Mutating a nanobody against the toxin RelE

The target was the bacterial addiction module toxin RelE: MENYKPYFAPEFLKQTEKHQHLKKILAKKVRLLCENPYANCKSELLVGELKGLRSARVTKSFRIIFTICEECRNRKFQNLVGCSNTICKEMDLKTTIFLTFGTHDMAYSKKPSIK

The starting nanobody, numbered sequentially along its chain, was: QVQLQESGGGLVQAGDSLRLSCAASGRTKSVPLMGWFRQAPGKEREFVAASGLLTYYADSVKGRFTISRNNAKNTVYLQMNSLKPEDTAVYYCVAGPFYDGDGLPTESDFDYWGQGTQVTVSS

Structure prediction before any mutation:
Amino acid sequence: MENYKPYFAPEFLKQTEKHQHLKKILAKKVRLLCENPYANCKSELLVGELKGLRSARVTKSFRIIFTICEECRNRKFQNLVGCSNTICKEMDLKTTIFLTFGTHDMAYSKKPSIK
Amino acid sequence: QVQLQESGGGLVQAGDSLRLSCAASGRTKSVPLMGWFRQAPGKEREFVAASGLLTYYADSVKGRFTISRNNAKNTVYLQMNSLKPEDTAVYYCVAGPFYDGDGLPTESDFDYWGQGTQVTVSS
């Protein structure tokens, strides 16, 4: 059974500290997205400027923006997330990369970065 | 393979403060949980604190010790205030996968262990 390893970008952790009341729910969603990042938490591919990345539902109004290393590498979206060749080489393909977290408007308003 | 390097141990007097640091390096950048165990002479190792998405403290240190992280550097810190002779131990930095349990992490929740740094608190 394949579980994905989580990677938490600094921006993701910064946003979770701003919303401490959601930390326990967020931890559950993180676990589910490591078990199946394609199906759990209403994971869906984004369109437009964030095409290639995924969103997952945390609550009615809060979203996680993430990517999956194998999917990102296969579809060549490394530049979208700021992943250098050195960083990309060091990650297992079965990694869920948690980029940012916030309300729907806030989560989609900013170019995400793995850094 | 993750390597852990502790620093900041030493000899202090009761009531003093001390700050331990631990940097993780190695092939993987994914270090979701980092923390500290300690072992006093003649005793079993015991959990001290861990920081990941959630933060955990042993009851014996709650209110006196604070764990924090610099996530960009994969470095964990343990600020130890109001030190007591009972805090004398070798402190081990530990790292492991994501943990979200309601109880404290145990030794089996950590895959990587540092060499340890001695903290001695004299009366």

All structures and outcomes here were computed rather than measured, with each mutation's effect inferred from a predicted interface.

The first step was P32N+L53K. In the binder's CDR1, P32 lay against target P6, while L53 in CDR2 packed on target F12, T16, L26 and A27. Predicted affinity fell sharply, and no reliable pose emerged. Burying a charged lysine in that largely nonpolar patch was probably costly, though the asparagine may have contributed.

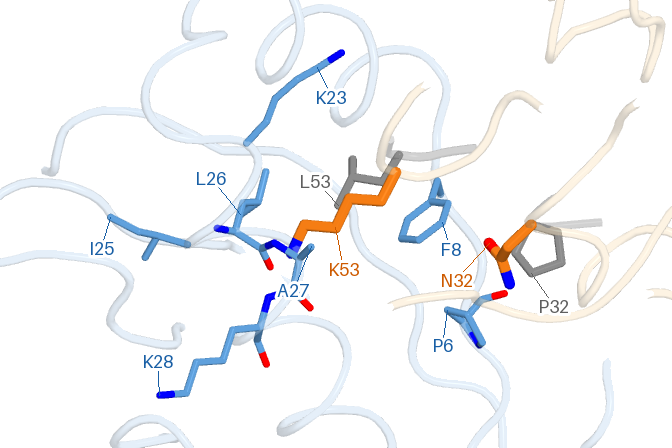
P32N+L53K near target P6, F8, L26 and A27, with old side chains gray, new ones orange and target residues blue. The close-ups each come from a single predicted structure, whose polar contacts are dashed; the discussion ignores those that don't recur across predictions.

Step 2 tried R27L+L54I. Binder R27 in CDR1 only grazed target E90, and L54 in CDR2 rested on target K23 and A27. The variant underperformed badly in silico and had no dependable pose. Isoleucine branches closer to the backbone than leucine and may have fitted poorly, but the two mutations could not be separated.

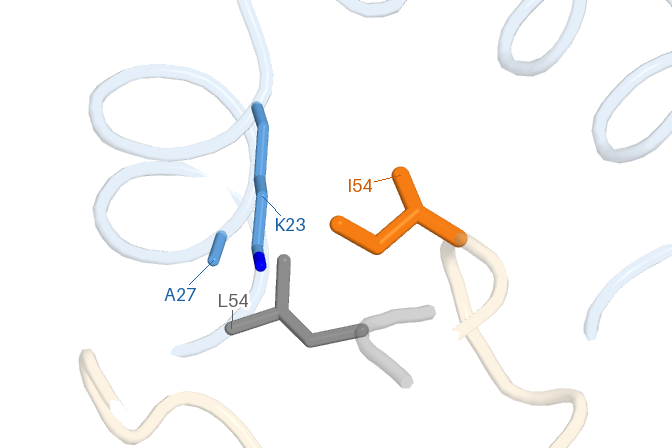
L54I beside target K23 and A27.

Step 3, F98W, enlarged a CDR3 residue that touched target P6, F8, A27, V30 and R31. The predicted loss was large, with no convincing placement of the binder. Tryptophan's double ring was probably too bulky for this site between strand and helix.

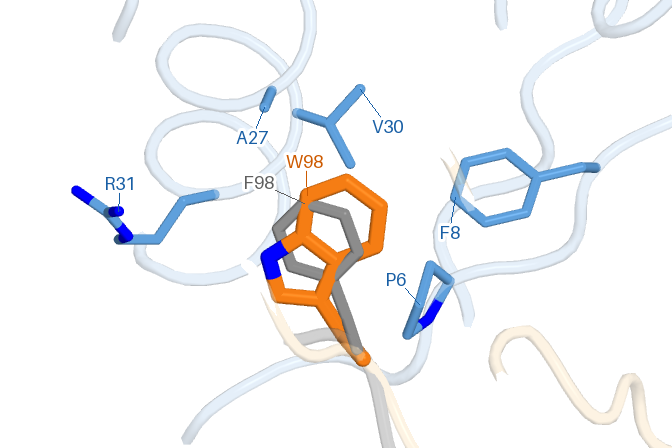
F98W among target P6, F8, A27, V30 and R31.

In step 4, D102N removed the charge from a CDR3 aspartate that brushed target K24. The prediction was essentially unchanged, so the starting design remained the baseline. N102 made no lasting contact, while binder framework residue N71 now packed on target Y7. The charge apparently mattered little in this pose.

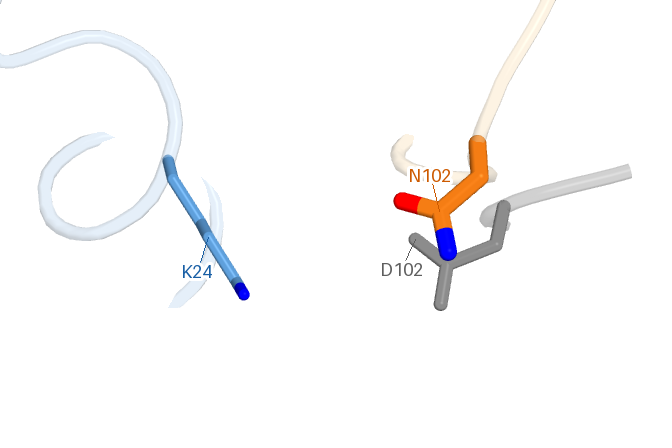
D102N near target K24.

Step 5 combined F98L+T106S in CDR3. F98 occupied the site around target F8 and V30, whereas T106 had no stable contact. The modelled interface improved, and this became the baseline. L98 gave up target P6 but kept F8, A27, V30 and R31, adding a backbone hydrogen bond to R31. Binder L53 traded packing on target T16 and L26 for a backbone hydrogen bond to T16, and binder L54 reached target E17 and Q20. S106 stayed out of contact, so the smaller leucine may have let the loops settle, although neither mutation was tested alone.

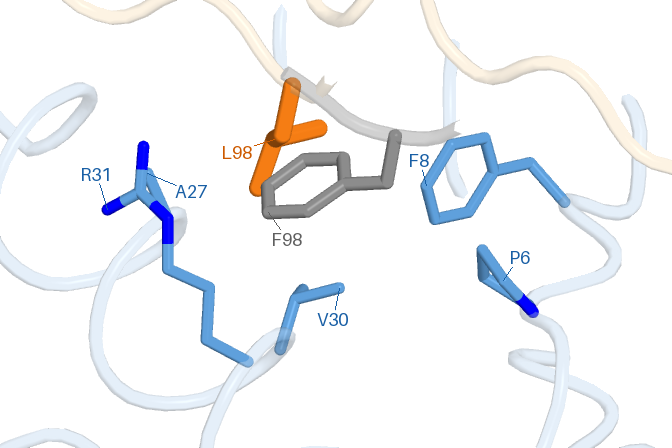
F98L with target P6, F8, A27, V30 and R31.

Step 6 was L53N+L54W. Binder L53 was packing on target F8 and A27, and L54 on target E17, Q20 and K23. This pair came out far behind in the prediction, without a credible pose. A polar amide in a greasy site, a bulky ring next door, or both could have been responsible.

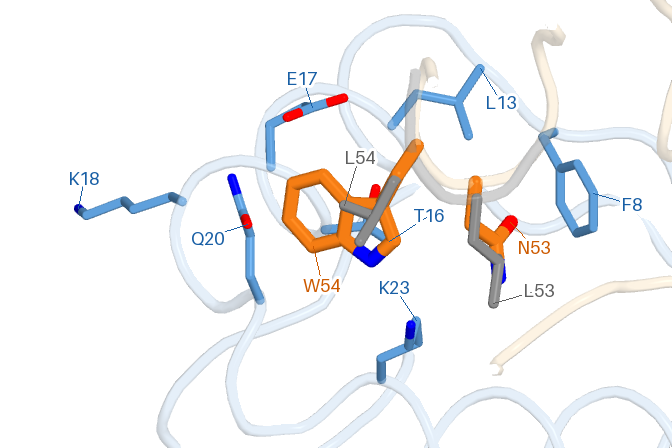
L53N+L54W near target F8, T16, E17, Q20 and K23.

P32I+L53S followed in step 7. Binder P32 lightly touched target P6 and F8, while L53 lay on target F8 and A27. The modelled interface deteriorated severely, leaving no trustworthy pose. Serine would fill little of leucine's space, and replacing proline may also have loosened CDR1.

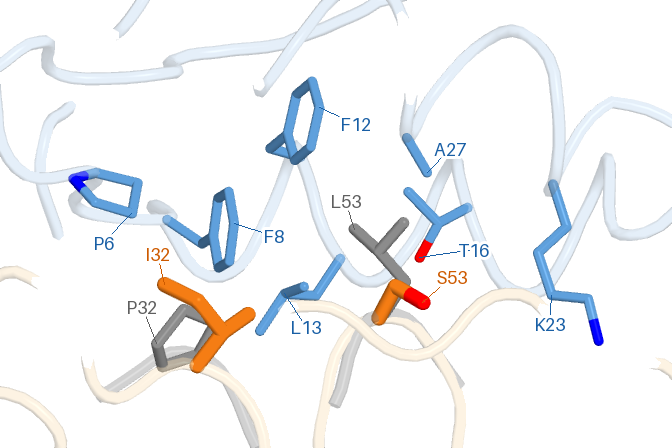
P32I+L53S near target P6, F8, F12 and A27.

Step 8 paired P32T+Y99F, changing that proline and a CDR3 tyrosine that skimmed target K23. Predicted affinity fell. T32 packed on target P6, and F99 had no persistent contact. Binder S30 lost its hydrogen bond to the target P6 backbone, and binder L98 came off target F8. Those losses could reflect a shift in CDR1 without its rigid proline, though Y99F might share the blame.

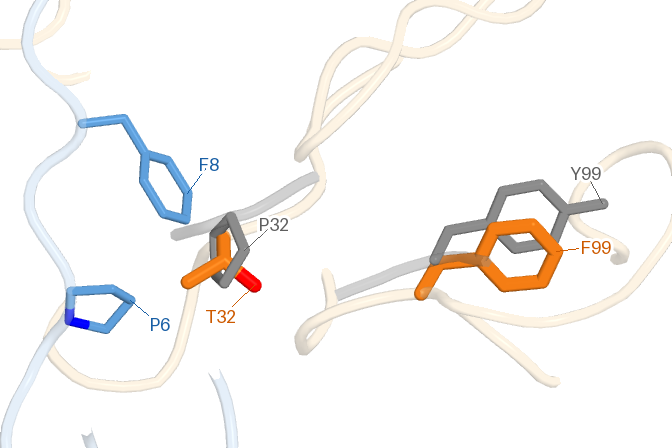
P32T+Y99F, with target P6 and F8.

Step 9 introduced S30R+L98V. Binder S30 in CDR1 hydrogen-bonded to the target P6 backbone, and L98 packed on target F8, A27, V30 and R31. A large predicted loss followed, and the pose became uncertain. Valine may have been too short for its site, or arginine ill suited to the target's strand.

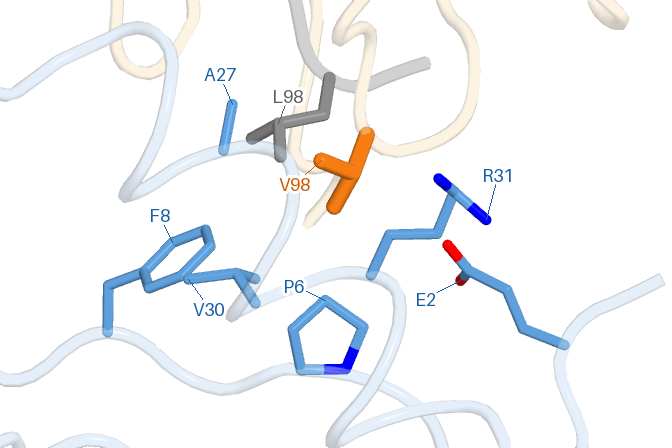
L98V among target P6, F8, A27, V30 and R31.

Step 10, S30Y+P32F, put aromatic rings in place of two binder residues that met the target around P6. It underperformed the baseline in silico. F32 packed on target P6, but Y30 found no consistent partner. Two large rings so close together may have prevented CDR1 from seating well.

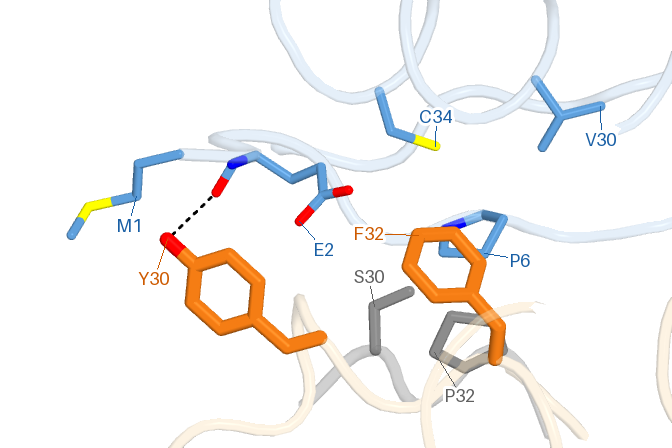
S30Y+P32F near target P6, V30 and C34.

Step 11 tested S30Y alone, again replacing the serine bonded to the target P6 backbone. Predicted affinity rose, and the mutation was carried into the baseline. Y30 packed on target Y7 and hydrogen-bonded to the target F8 backbone. Binder N71 also bonded to target Y7, and binder L53 gained target F12 and V30, although binder L54 lost target E17 and Q20 and binder L98 lost target A27. Tyrosine seemed to offer both a packing surface and a well-placed hydroxyl. The comparison also identified P32F as the liability in step 10.

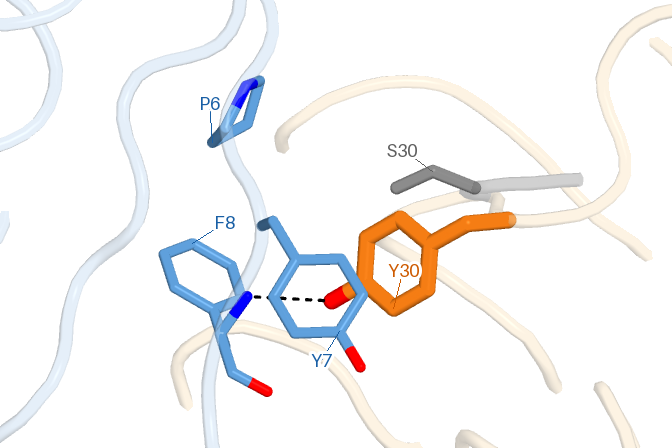
S30Y beside target P6, Y7 and F8.

In step 12, Y30I replaced the tyrosine engaging target Y7 and F8 with a branched aliphatic residue. The result was a steep predicted loss. I30 packed on target K5 instead. Binder N71 lost its bond to target Y7 and binder L53 left target V30, while binder L54 picked up target T16. Hydrophobicity alone apparently could not hold this part of the strand.

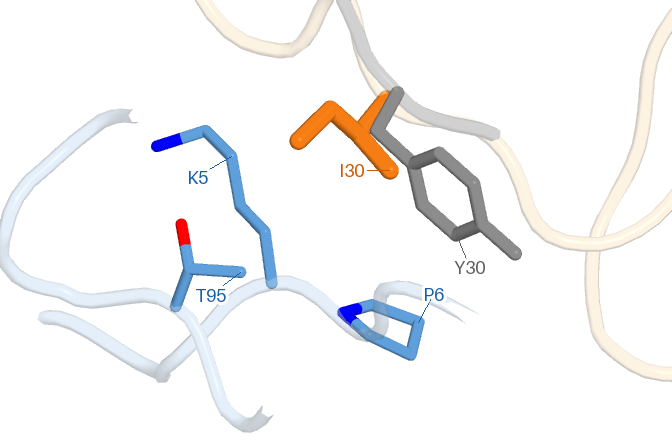
Y30I near target K5, P6 and T95.

Step 13, Y30F, removed only the hydroxyl from the same tyrosine, which lay on target Y7 and bonded to F8. The variant came out behind in the prediction, though less so than Y30I. F30 still packed on target Y7 and also touched M91, but the bond to F8 disappeared, as did binder N71's bond to Y7. Ring and hydroxyl therefore both appeared to contribute.

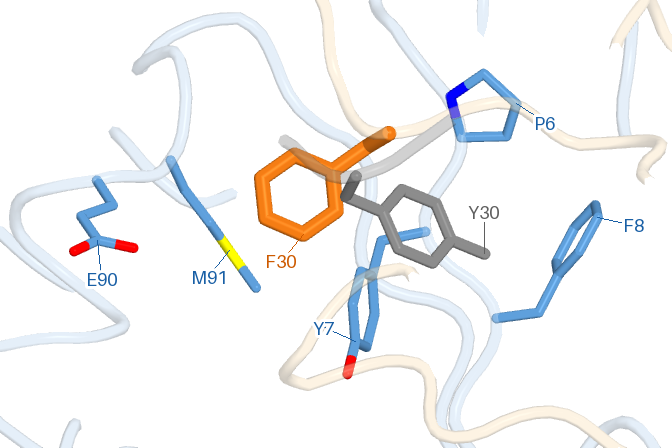
Y30F with target Y7, F8 and M91.

Step 14 was L54K, at a binder leucine whose remaining packing partner was target K23. Predicted affinity dropped heavily, and no pose could be assigned with confidence. The new positive charge may have been repelled by target K23 and K24, whereas leucine could lie along lysine's hydrocarbon stem.

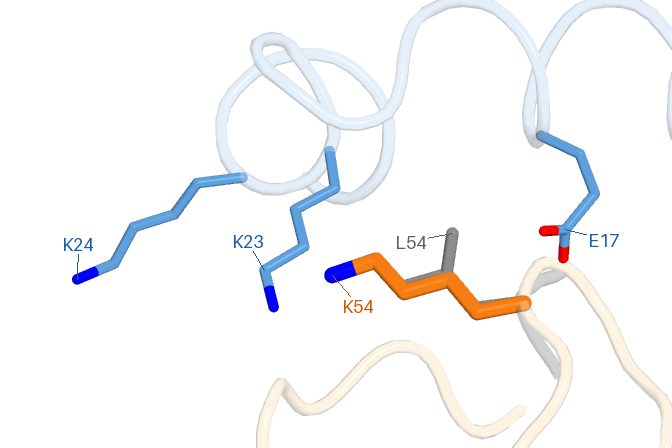
L54K near target E17, K23 and K24.

Step 15 combined Y30I+L98P. Binder Y30 held target Y7 and F8, and L98 packed on target F8, V30 and R31. The modelled interface deteriorated greatly, with no reliable pose. Y30I had already been very damaging alone, so any further cost of proline in CDR3 remained unknown.

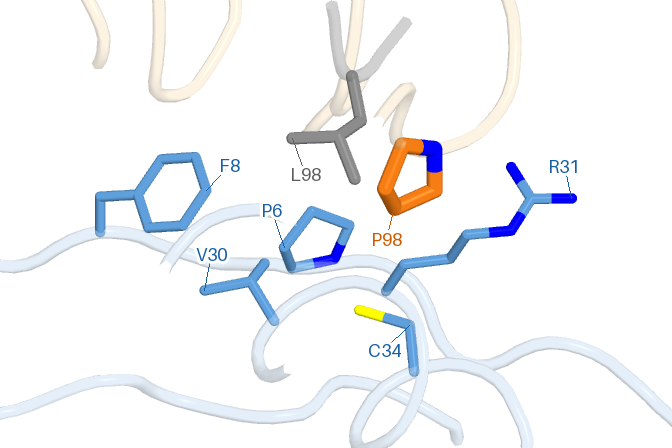
L98P among target P6, F8, V30 and R31.

Step 16 tried K29G+L53P. Binder K29 in CDR1 had no regular contact by then, while L53 packed on target F8, F12, A27 and V30 and made a backbone hydrogen bond to T16. The pair underperformed by a wide margin in silico and gave no clear pose. Proline probably sacrificed packing and distorted CDR2, although glycine could also have loosened CDR1.

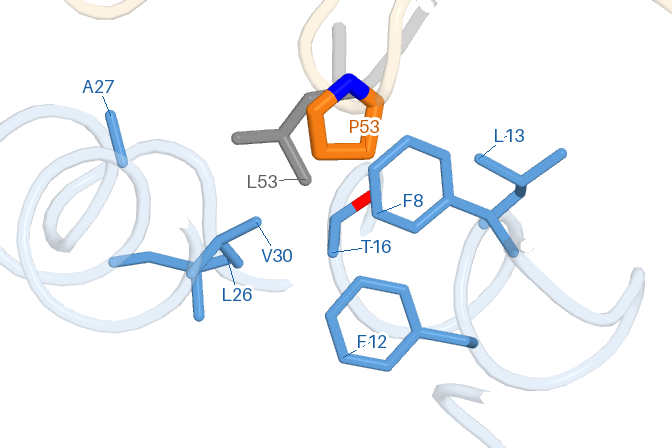
L53P near target F8, F12, T16, A27 and V30.

Step 17, L53I, rearranged the branching of that same leucine in the patch around target F8 and F12. It produced a predicted loss. I53 kept target F8, A27, V30 and the T16 hydrogen bond, but packed on T16 instead of F12. Binder L54 also gained target T16, and binder L98 gained target P6. These additions did not compensate, suggesting that leucine's shape and reach toward F12 mattered.

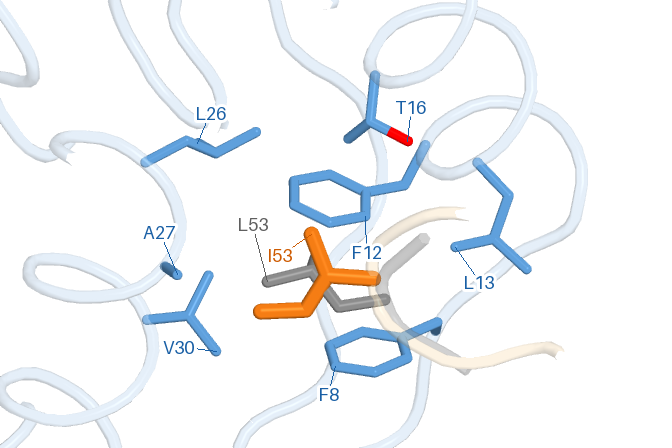
L53I among target F8, F12, T16, A27 and V30.

The best design overall came from step 11 and carried S30Y+F98L+T106S. It far outperformed the starting nanobody in silico, although its predicted interface was only moderately confident.

Its sequence was: QVQLQESGGGLVQAGDSLRLSCAASGRTKYVPLMGWFRQAPGKEREFVAASGLLTYYADSVKGRFTISRNNAKNTVYLQMNSLKPEDTAVYYCVAGPLYDGDGLPSESDFDYWGQGTQVTVSS

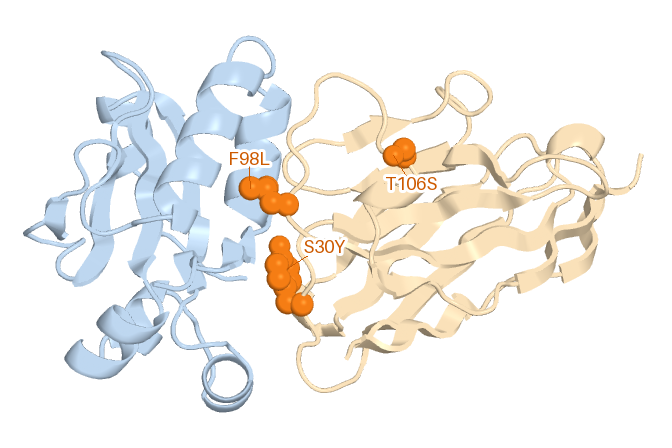
The final complex, with the target pale blue, the binder pale orange and the side chains that differ from the start as orange spheres.

Against RelE, the predictions favored two binder leucines on the nonpolar surface between strand and helices: L53 on target F8, F12, A27 and V30, and L98 on target F8, V30 and R31. At binder position 30 they favored tyrosine, with a ring to pack on target Y7 and a hydroxyl to reach the F8 backbone. They also favored keeping binder P32 against target P6 and binder L54 against target K23.

Polar contacts surrounded this core in the final model. Binder N71 bonded to target Y7 and F8, binder T55 bonded to target E17, and binder D100 and D102 formed salt bridges with target R31 and K24, respectively. D100, T55 and N71 were never mutated, and the charge at 102 had seemed dispensable in the starting design.

At the binder's key positions, the predictions disfavored isoleucine or phenylalanine at 30, phenylalanine at 32, isoleucine at 53, lysine at 54 and tryptophan at 98. Polar residues or proline at 53, and valine or proline at 98, also fared poorly, but were only tried alongside other mutations.